Antibody variants against the doublecortin domain of mouse retinitis pigmentosa 1-like 1 protein

The starting design is an antibody Fv that sits across a helical stretch and its flanking loops in the doublecortin domain of mouse retinitis pigmentosa 1-like 1 protein. All structures and effects on binding here are a computer model's plausible estimates, and none has been measured.

Target: KKITFLKRGDPQFAGVRLAVHQRTFKTFSSLMDELSQRMPLSFGVRSVTTPRGLHGLSALEQLQDGGCYLCSDRKPPKTSREPGR

Starting design: VH: EVQLLESGGGLVQPGGSLRLSCAASGFTISDSTMSWVRQAPGKGLEWVSSIHPGDGATYYADSVKGRFTISRDNSKNTLYLQMNSLRAEDTAVYYCARRRPFRKSPFGGMDVWGQGTTVTVSS VL: QAVLTQPASLSASPGASASLTCTLRSGFDVGQYQMYWYQQKPGSPPQYLLRYFTDSVKQQGSGVPSRFSGSKDASANAGILLISGLQSEDEADYYCMIYHPTKYVFGGGTKLTVL

Backbone model:
Amino acid sequence: KKITFLKRGDPQFAGVRLAVHQRTFKTFSSLMDELSQRMPLSFGVRSVTTPRGLHGLSALEQLQDGGCYLCSDRKPPKTSREPGR
Amino acid sequence: EVQLLESGGGLVQPGGSLRLSCAASGFTISDSTMSWVRQAPGKGLEWVSSIHPGDGATYYADSVKGRFTISRDNSKNTLYLQMNSLRAEDTAVYYCARRRPFRKSPFGGMDVWGQGTTVTVSS
Amino acid sequence: QAVLTQPASLSASPGASASLTCTLRSGFDVGQYQMYWYQQKPGSPPQYLLRYFTDSVKQQGSGVPSRFSGSKDASANAGILLISGLQSEDEADYYCMIYHPTKYVFGGGTKLTVL
């Protein structure tokens, strides 16, 4: 899957396009680490949401090929948090 | 006090095997990315392998893939590196290092290192 | 893949400044990476110094003096570690590092001599 990740509230940041598949990221946590390395956020990426920020993502399966998602240093919406990491 | 202590280094012939251990204290090893980084005599640092927090996803440098296996035992709070099919170029001091995810620490770098354990692969 | 290149050595006088460069291979944009810096003294493990992404997104390691700072030179595609007010204890090897899809890439290191 090729996915575009944007920084919430920063239209000047061009975003990060990543190939998301098992060879590049085995877990959502690994993806979050990469995004934190590539986003200019002082405390890293704490949430990945749909474009309007309403639905948080917690699993690689939730990402759609060609999709566009927001990264933020805010906690995810509570209903999307996955327990048992 | 956060500490890492490596052990298990030694002299081994090419083709041999060795298992390194890294005992952690002062933090829960499964909450951090744990890595092995090696340094050949007179050379720079080379990342070898990492195991990620929680689910324990593992990653390897191309130079060791298929020969080395990183693992941890959470009940002993200990990181391991099983090294098989050793070669002369594996001769190095092996460090274990901790990196906390940005979610748990603003540093994001390898902020705690052990003192290293020496592996020598020689005929 | 990504490669970081550092000069093998650098000399500077006490009280002066040293600018240590870490050049990222063509095809990768230094502006898209957190640049990490480590100090290593003989016989000791490396110690984390700082990370730098931008002037507003950076972090000093615990207990690291403010005379250590990071920056980037976009035209050279390089990260920079600046050490001002050099002291004799700053004599050490310095490594840069980036994290690039699940792998860590270290530079080859620069030996800084203070004389």

Numbering runs sequentially along each chain, not by an antibody scheme. Heavy-chain CDR-H2 meets target K26, T27 and S30, while in CDR-H3, R99 forms a salt bridge with target D33 and F102 lies between helix and loop. The light chain surrounds target Q37 and follows the loop through S42. Each design is built on the best so far, the incumbent, and compared with it.

How does design 1 fare, with heavy-chain H52Y and light-chain Q34Y and Y99I?

Prediction: It ranks worse. Light-chain Y34, in CDR-L1, adds hydrogen bonds to the backbone of target Q37 and L41, and heavy-chain Y52 bonds to target D33. However, light-chain I99, in CDR-L3, gives up target E34, and heavy-chain D55 loses target T27. These losses may outweigh the gains.

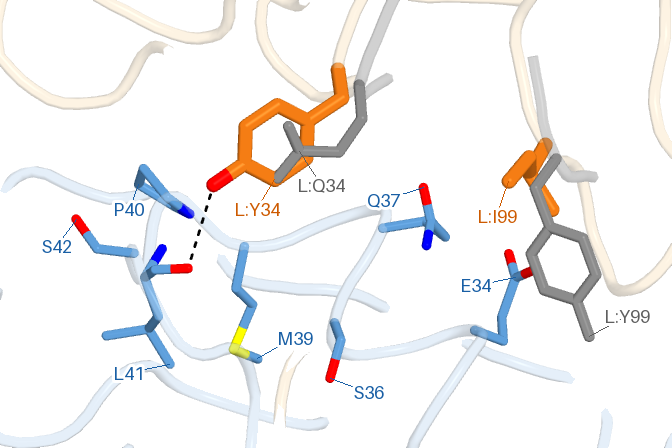
Light-chain Q34Y and Y99I near target E34, Q37 and L41, with old side chains gray, new ones orange and target residues blue. These views use one predicted model apiece and draw its polar contacts as dashes; the discussion ignores those that don't recur across predictions.

What if design 2 pairs light-chain Q34Y and Y99I with heavy-chain G54D?

Prediction: It ranks about level, so the start stays. The light-chain swaps trade contacts as before, and heavy-chain D54 finds no steady partner. The comparison hints that H52Y burdens design 1.

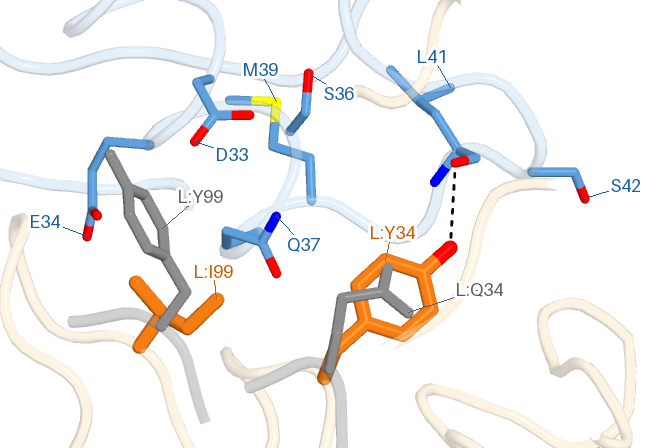
Light-chain Q34Y and Y99I beside target E34, Q37 and L41.

What do heavy-chain T58D and P106D do in design 3?

Prediction: The ranking hardly moves, and neither is kept. D58 retains the backbone hydrogen bond to target K26 and adds a salt bridge, perhaps offset by heavy-chain D55 losing its bond to target T27. Position 106 makes no lasting contact either way.

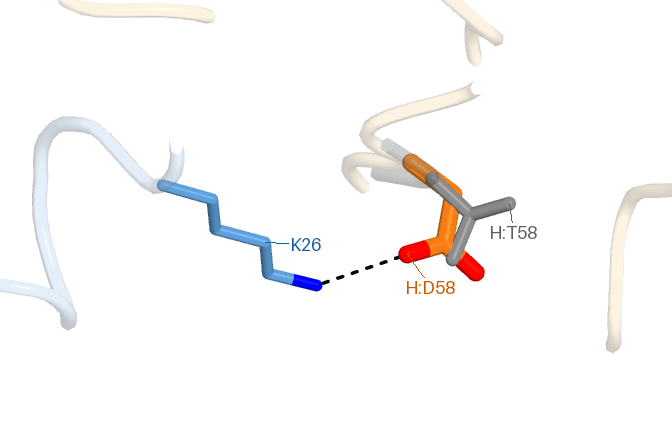
Heavy-chain T58D beside target K26.

Where do heavy-chain G54D and A57S and light-chain D29S leave design 4?

Prediction: It is strongly disfavored by the calculation, which cannot place the antibody reliably. Of the replaced residues, only A57 steadily touches the target, at K26. Serine may suit that lysine's carbon chain less well, but the swap is not tested alone.

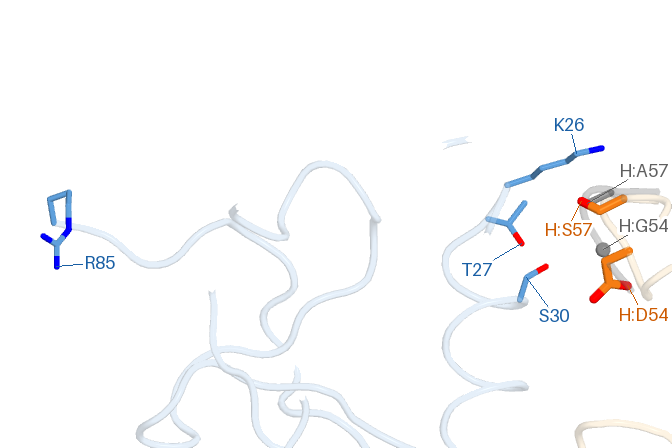
Heavy-chain A57S and G54D near target K26, T27 and S30.

How about design 5, with heavy-chain T33Y and K104Y and light-chain Q34Y?

Prediction: It ranks far better and becomes the incumbent. In CDR-H1, Y33 rests against target D33, which threonine only grazes. Light-chain Y34 again bonds to the backbone of target Q37 and L41, and light-chain Y99 gains a bond to target D33. Heavy-chain Y104 has no steady contact. The rings plausibly fill space along the helix, though no single swap can take the credit.

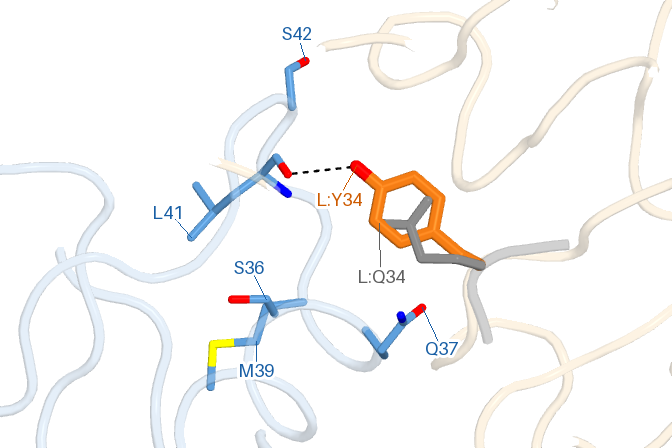
Light-chain Q34Y among target S36, Q37 and L41.

What follows from light-chain Y34F and Y99N in design 6?

Prediction: The calculation slightly favors it, and both swaps carry forward. F34 keeps its hold on target Q37 but lacks the hydroxyl to bond with L41. The smaller N99 also stays on Q37, giving up target D33 and E34. New contacts, light-chain F53 with target F13 and light-chain Q59 with target S42, may compensate.

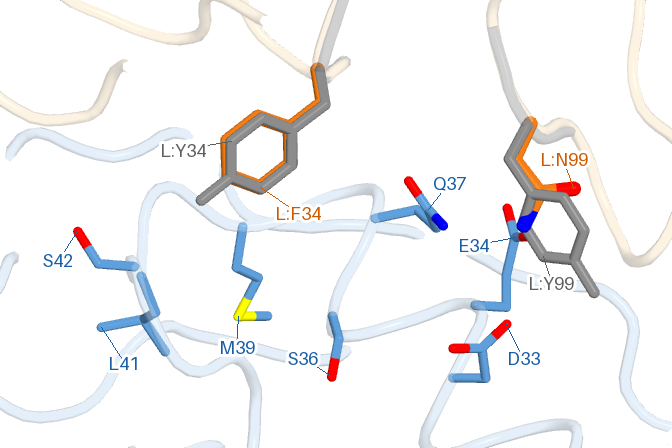
Light-chain Y34F and Y99N near target D33, E34, Q37 and L41.

Where does design 7 stand, with heavy-chain H52N and R103G and light-chain N99Y?

Prediction: It ranks far worse. H52 nestles against target S30 and hydrogen-bonds to it, whereas the shorter asparagine scarcely reaches it. Heavy-chain T58 and Y59 also lose bonds to target K26. G103 gains backbone bonds to target F43 and R46, and Y99 still touches target Q37, so a loosened CDR-H2 is the likelier cause.

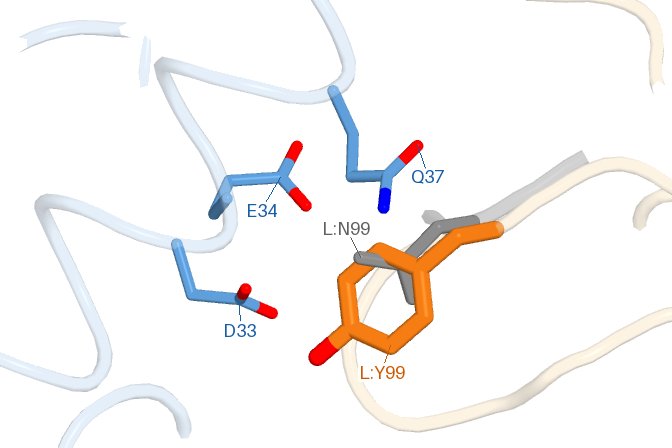
Light-chain N99Y beside target D33, E34 and Q37.

And design 8, with heavy-chain H52N and light-chain T102G?

Prediction: This too ranks far worse. The bond from position 52 to target S30 goes, along with neighboring bonds to target K26 and T27. Glycine also removes the light-chain side chain that leans on target F25, so both swaps may contribute.

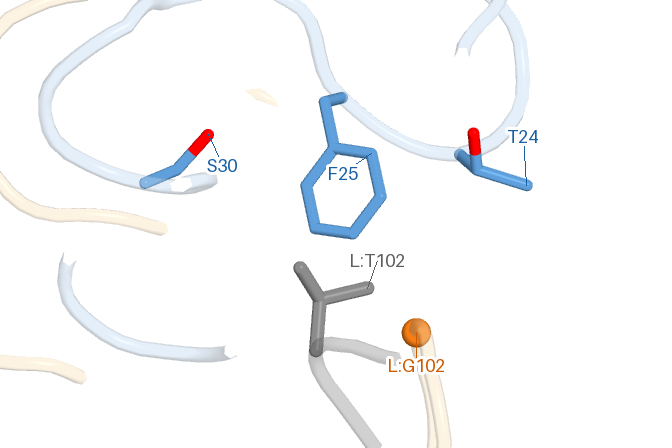
Light-chain T102G near target T24, F25 and S30.

What happens when design 9 combines heavy-chain R103G with light-chain F34Y and N99Y?

Prediction: It is disfavored. The tyrosines recover their bonds to target L41 and D33, and G103 pairs backbone to backbone with target F43, which arginine only brushes. Other contacts with target F13, L41 and F43 slip away, but this exchange does not clearly explain the result.

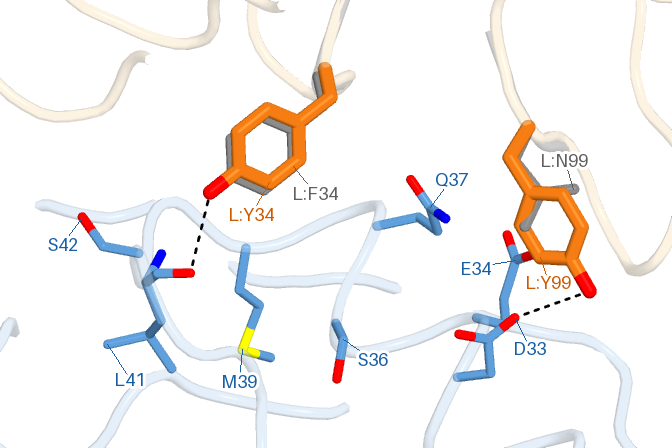
Light-chain F34Y and N99Y near target D33, Q37 and L41.

How do light-chain F34L, V57E and T102Y affect design 10?

Prediction: It ranks far worse, with no dependable placement on the target. In the incumbent, these positions touch target Q37, the P40 and L41 pair, and F25, respectively. A charge beside nonpolar P40 and L41 could be costly, though the swaps cannot be separated.

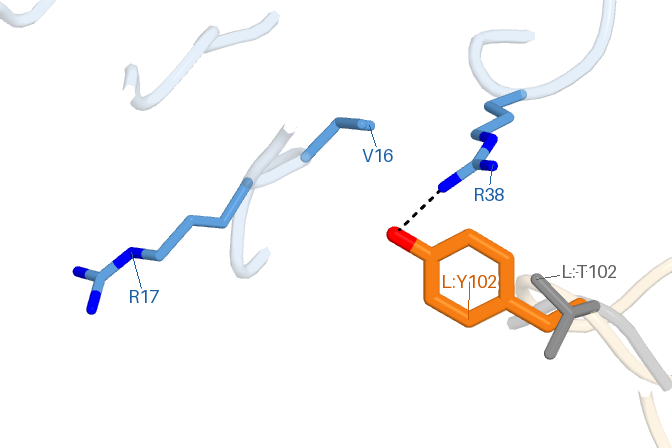
Light-chain T102Y with target V16, R17 and R38, the old binder overlaid on the new pose.

What of design 11, with heavy-chain T58Y, R103Y and P106V?

Prediction: The calculation strongly disfavors it, and the antibody shifts. Y58 loses the backbone bond to target K26, V106 lacks proline's contact with target F43, and Y103 merely skims target D33. Heavy-chain H52 also leaves target S30, so the added bulk may be displacing CDR-H2.

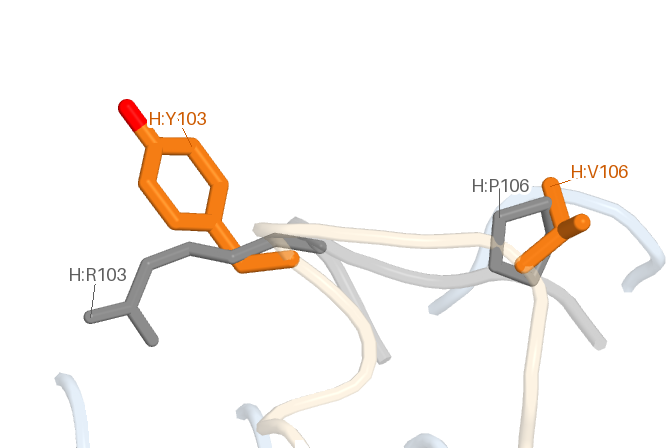
Heavy-chain R103Y and P106V, the old binder overlaid on the new pose, with no target residue near enough to draw.

How does design 12 compare, with light-chain F34Q, N99L and T102I?

Prediction: It roughly ties, and the incumbent stays. Q34 and L99 both keep contact with target Q37, and the glutamine adds bonds to the backbone of target S36 and M39. I102 spreads beyond target F25 to S30 and E34. Heavy-chain F102 and P106 lose target F43, possibly canceling those gains.

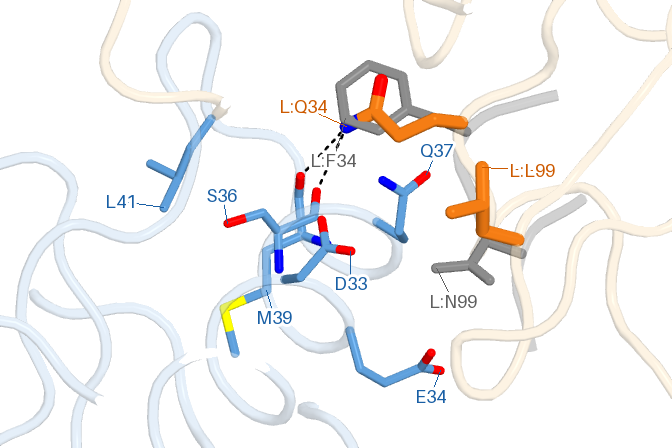
Light-chain F34Q and N99L around target S36, Q37 and M39.

What comes of heavy-chain T58W and P106F and light-chain R51T in design 13?

Prediction: It ranks far worse, and the antibody sits differently. W58 loses the bond to target K26, and F106 only grazes target S42 and F43. In the light-chain framework, the short T51 lacks arginine's bond to the target S42 backbone. As in design 11, a large ring at 58 accompanies the shift, though position 106 changes in both too.

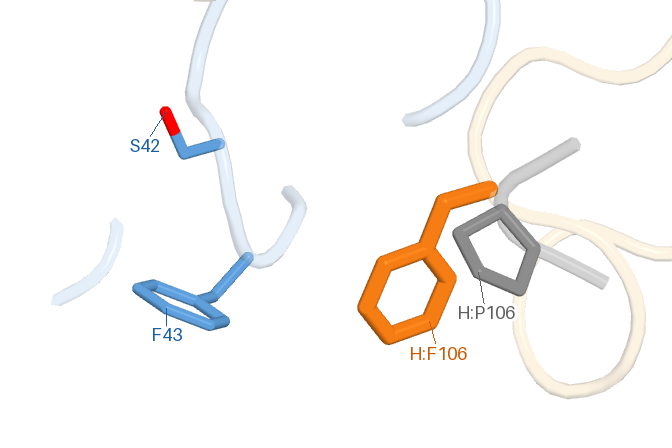
Heavy-chain P106F near target S42 and F43, the old binder overlaid on the new pose.

What if design 14 carries just heavy-chain H52N and R103G?

Prediction: It is heavily disfavored, and its placement is too uncertain to read contacts from. All three designs with H52N fall steeply, suggesting that histidine's fit against target S30 matters.

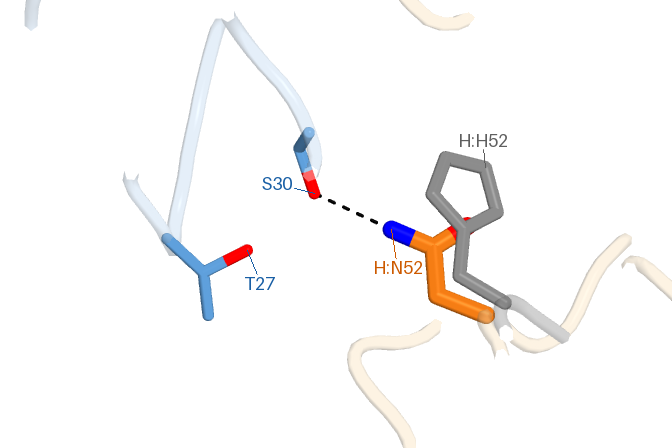
Heavy-chain H52N near target T27 and S30.

Where do light-chain Y36L, V57F and N99A put design 15?

Prediction: It ranks far worse. F57 still covers target P40 and L41, and A99 still meets target Q37. Leucine at 36, however, cannot make tyrosine's hydrogen bond to Q37 and nearly loses touch with it. That is a plausible cause, alongside a lost bond between heavy-chain H52 and target S30.

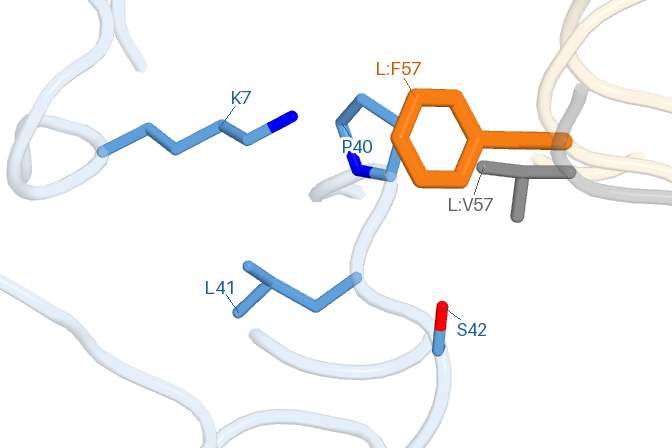
Light-chain V57F beside target P40, L41 and S42.

How does design 16 do, with heavy-chain R103G and light-chain F34Y and P101L?

Prediction: It ranks better and becomes the incumbent. Where proline rests on target E34, L101 reaches target T24 and F25, and the backbones of both L101 and light-chain T102 bond to E34. Unlike proline, leucine has a backbone NH to offer a carboxylate. G103 and Y34 bond to target F43 and L41 as in design 9, so the contrast with that design points to L101, the retained light-chain N99, or both.

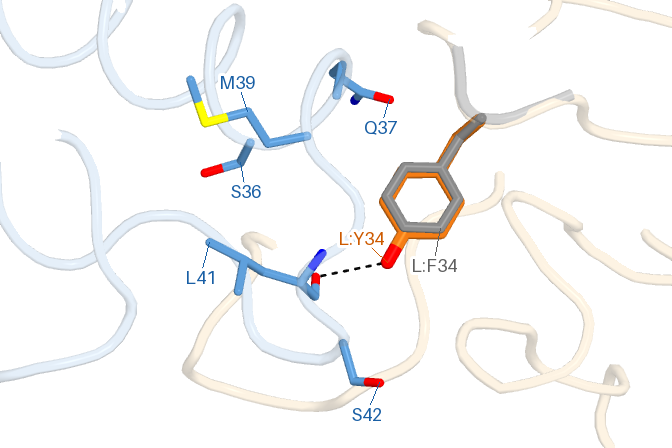
Light-chain F34Y among target S36, Q37 and L41.

What do heavy-chain T58Q and P106L bring to design 17?

Prediction: The ranking is essentially unchanged, and neither is kept. Q58 preserves the backbone bond to target K26, which needs no particular side-chain group. Position 106 has no steady contact before or after.

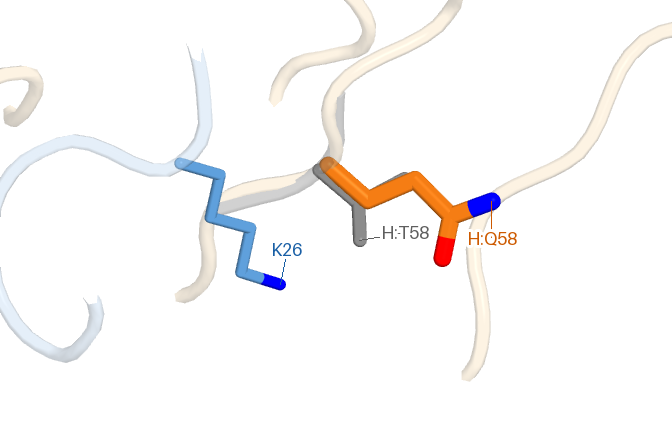
Heavy-chain T58Q beside target K26.

Design 16 is the best overall and ranks far better than the start, with a confidently modelled interface. It carries heavy-chain T33Y, R103G and K104Y and light-chain Q34Y, Y99N and P101L.

Final design: VH: EVQLLESGGGLVQPGGSLRLSCAASGFTISDSYMSWVRQAPGKGLEWVSSIHPGDGATYYADSVKGRFTISRDNSKNTLYLQMNSLRAEDTAVYYCARRRPFGYSPFGGMDVWGQGTTVTVSS VL: QAVLTQPASLSASPGASASLTCTLRSGFDVGQYYMYWYQQKPGSPPQYLLRYFTDSVKQQGSGVPSRFSGSKDASANAGILLISGLQSEDEADYYCMINHLTKYVFGGGTKLTVL

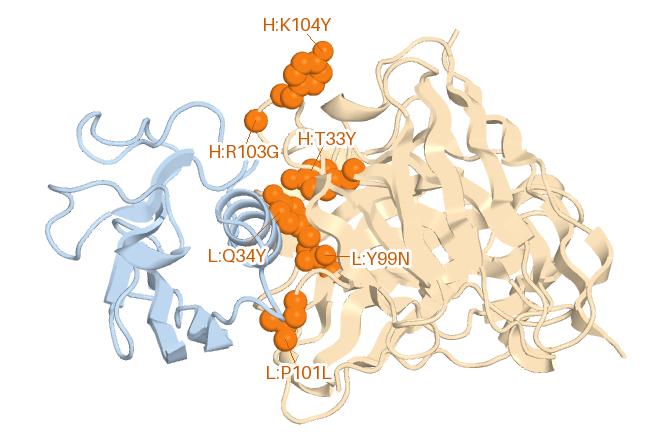
The final complex, target pale blue and binder pale orange, with side chains that differ from the start as orange spheres.

The predictions favor a binder that lines the target's helix with rings and hydrogen-bond partners. On the heavy chain, that means histidine at 52 for target S30, tyrosine at 33 and arginine at 99 for target D33, and phenylalanine at 102 between target Q37 and F43. On the light chain, tyrosine at 36 and tyrosine or phenylalanine at 34 enclose target Q37, although glutamine at 34 holds level in one combination.

At the edges, the favored light chain offers nonpolar F53 and V57 to target P40, the long R51 to the target S42 backbone, and L101 and T102 to target F25, with their backbones and N99 bonding to target E34. Heavy-chain position 58 accepts threonine, aspartate or glutamine, each keeping the backbone bond to target K26.

The predictions disfavor designs with asparagine at heavy-chain 52, large rings at heavy-chain 58, a charge at light-chain 57, or shortened side chains at light-chain 36, 51 or 102, though each of these cautions rests on swaps made in combination.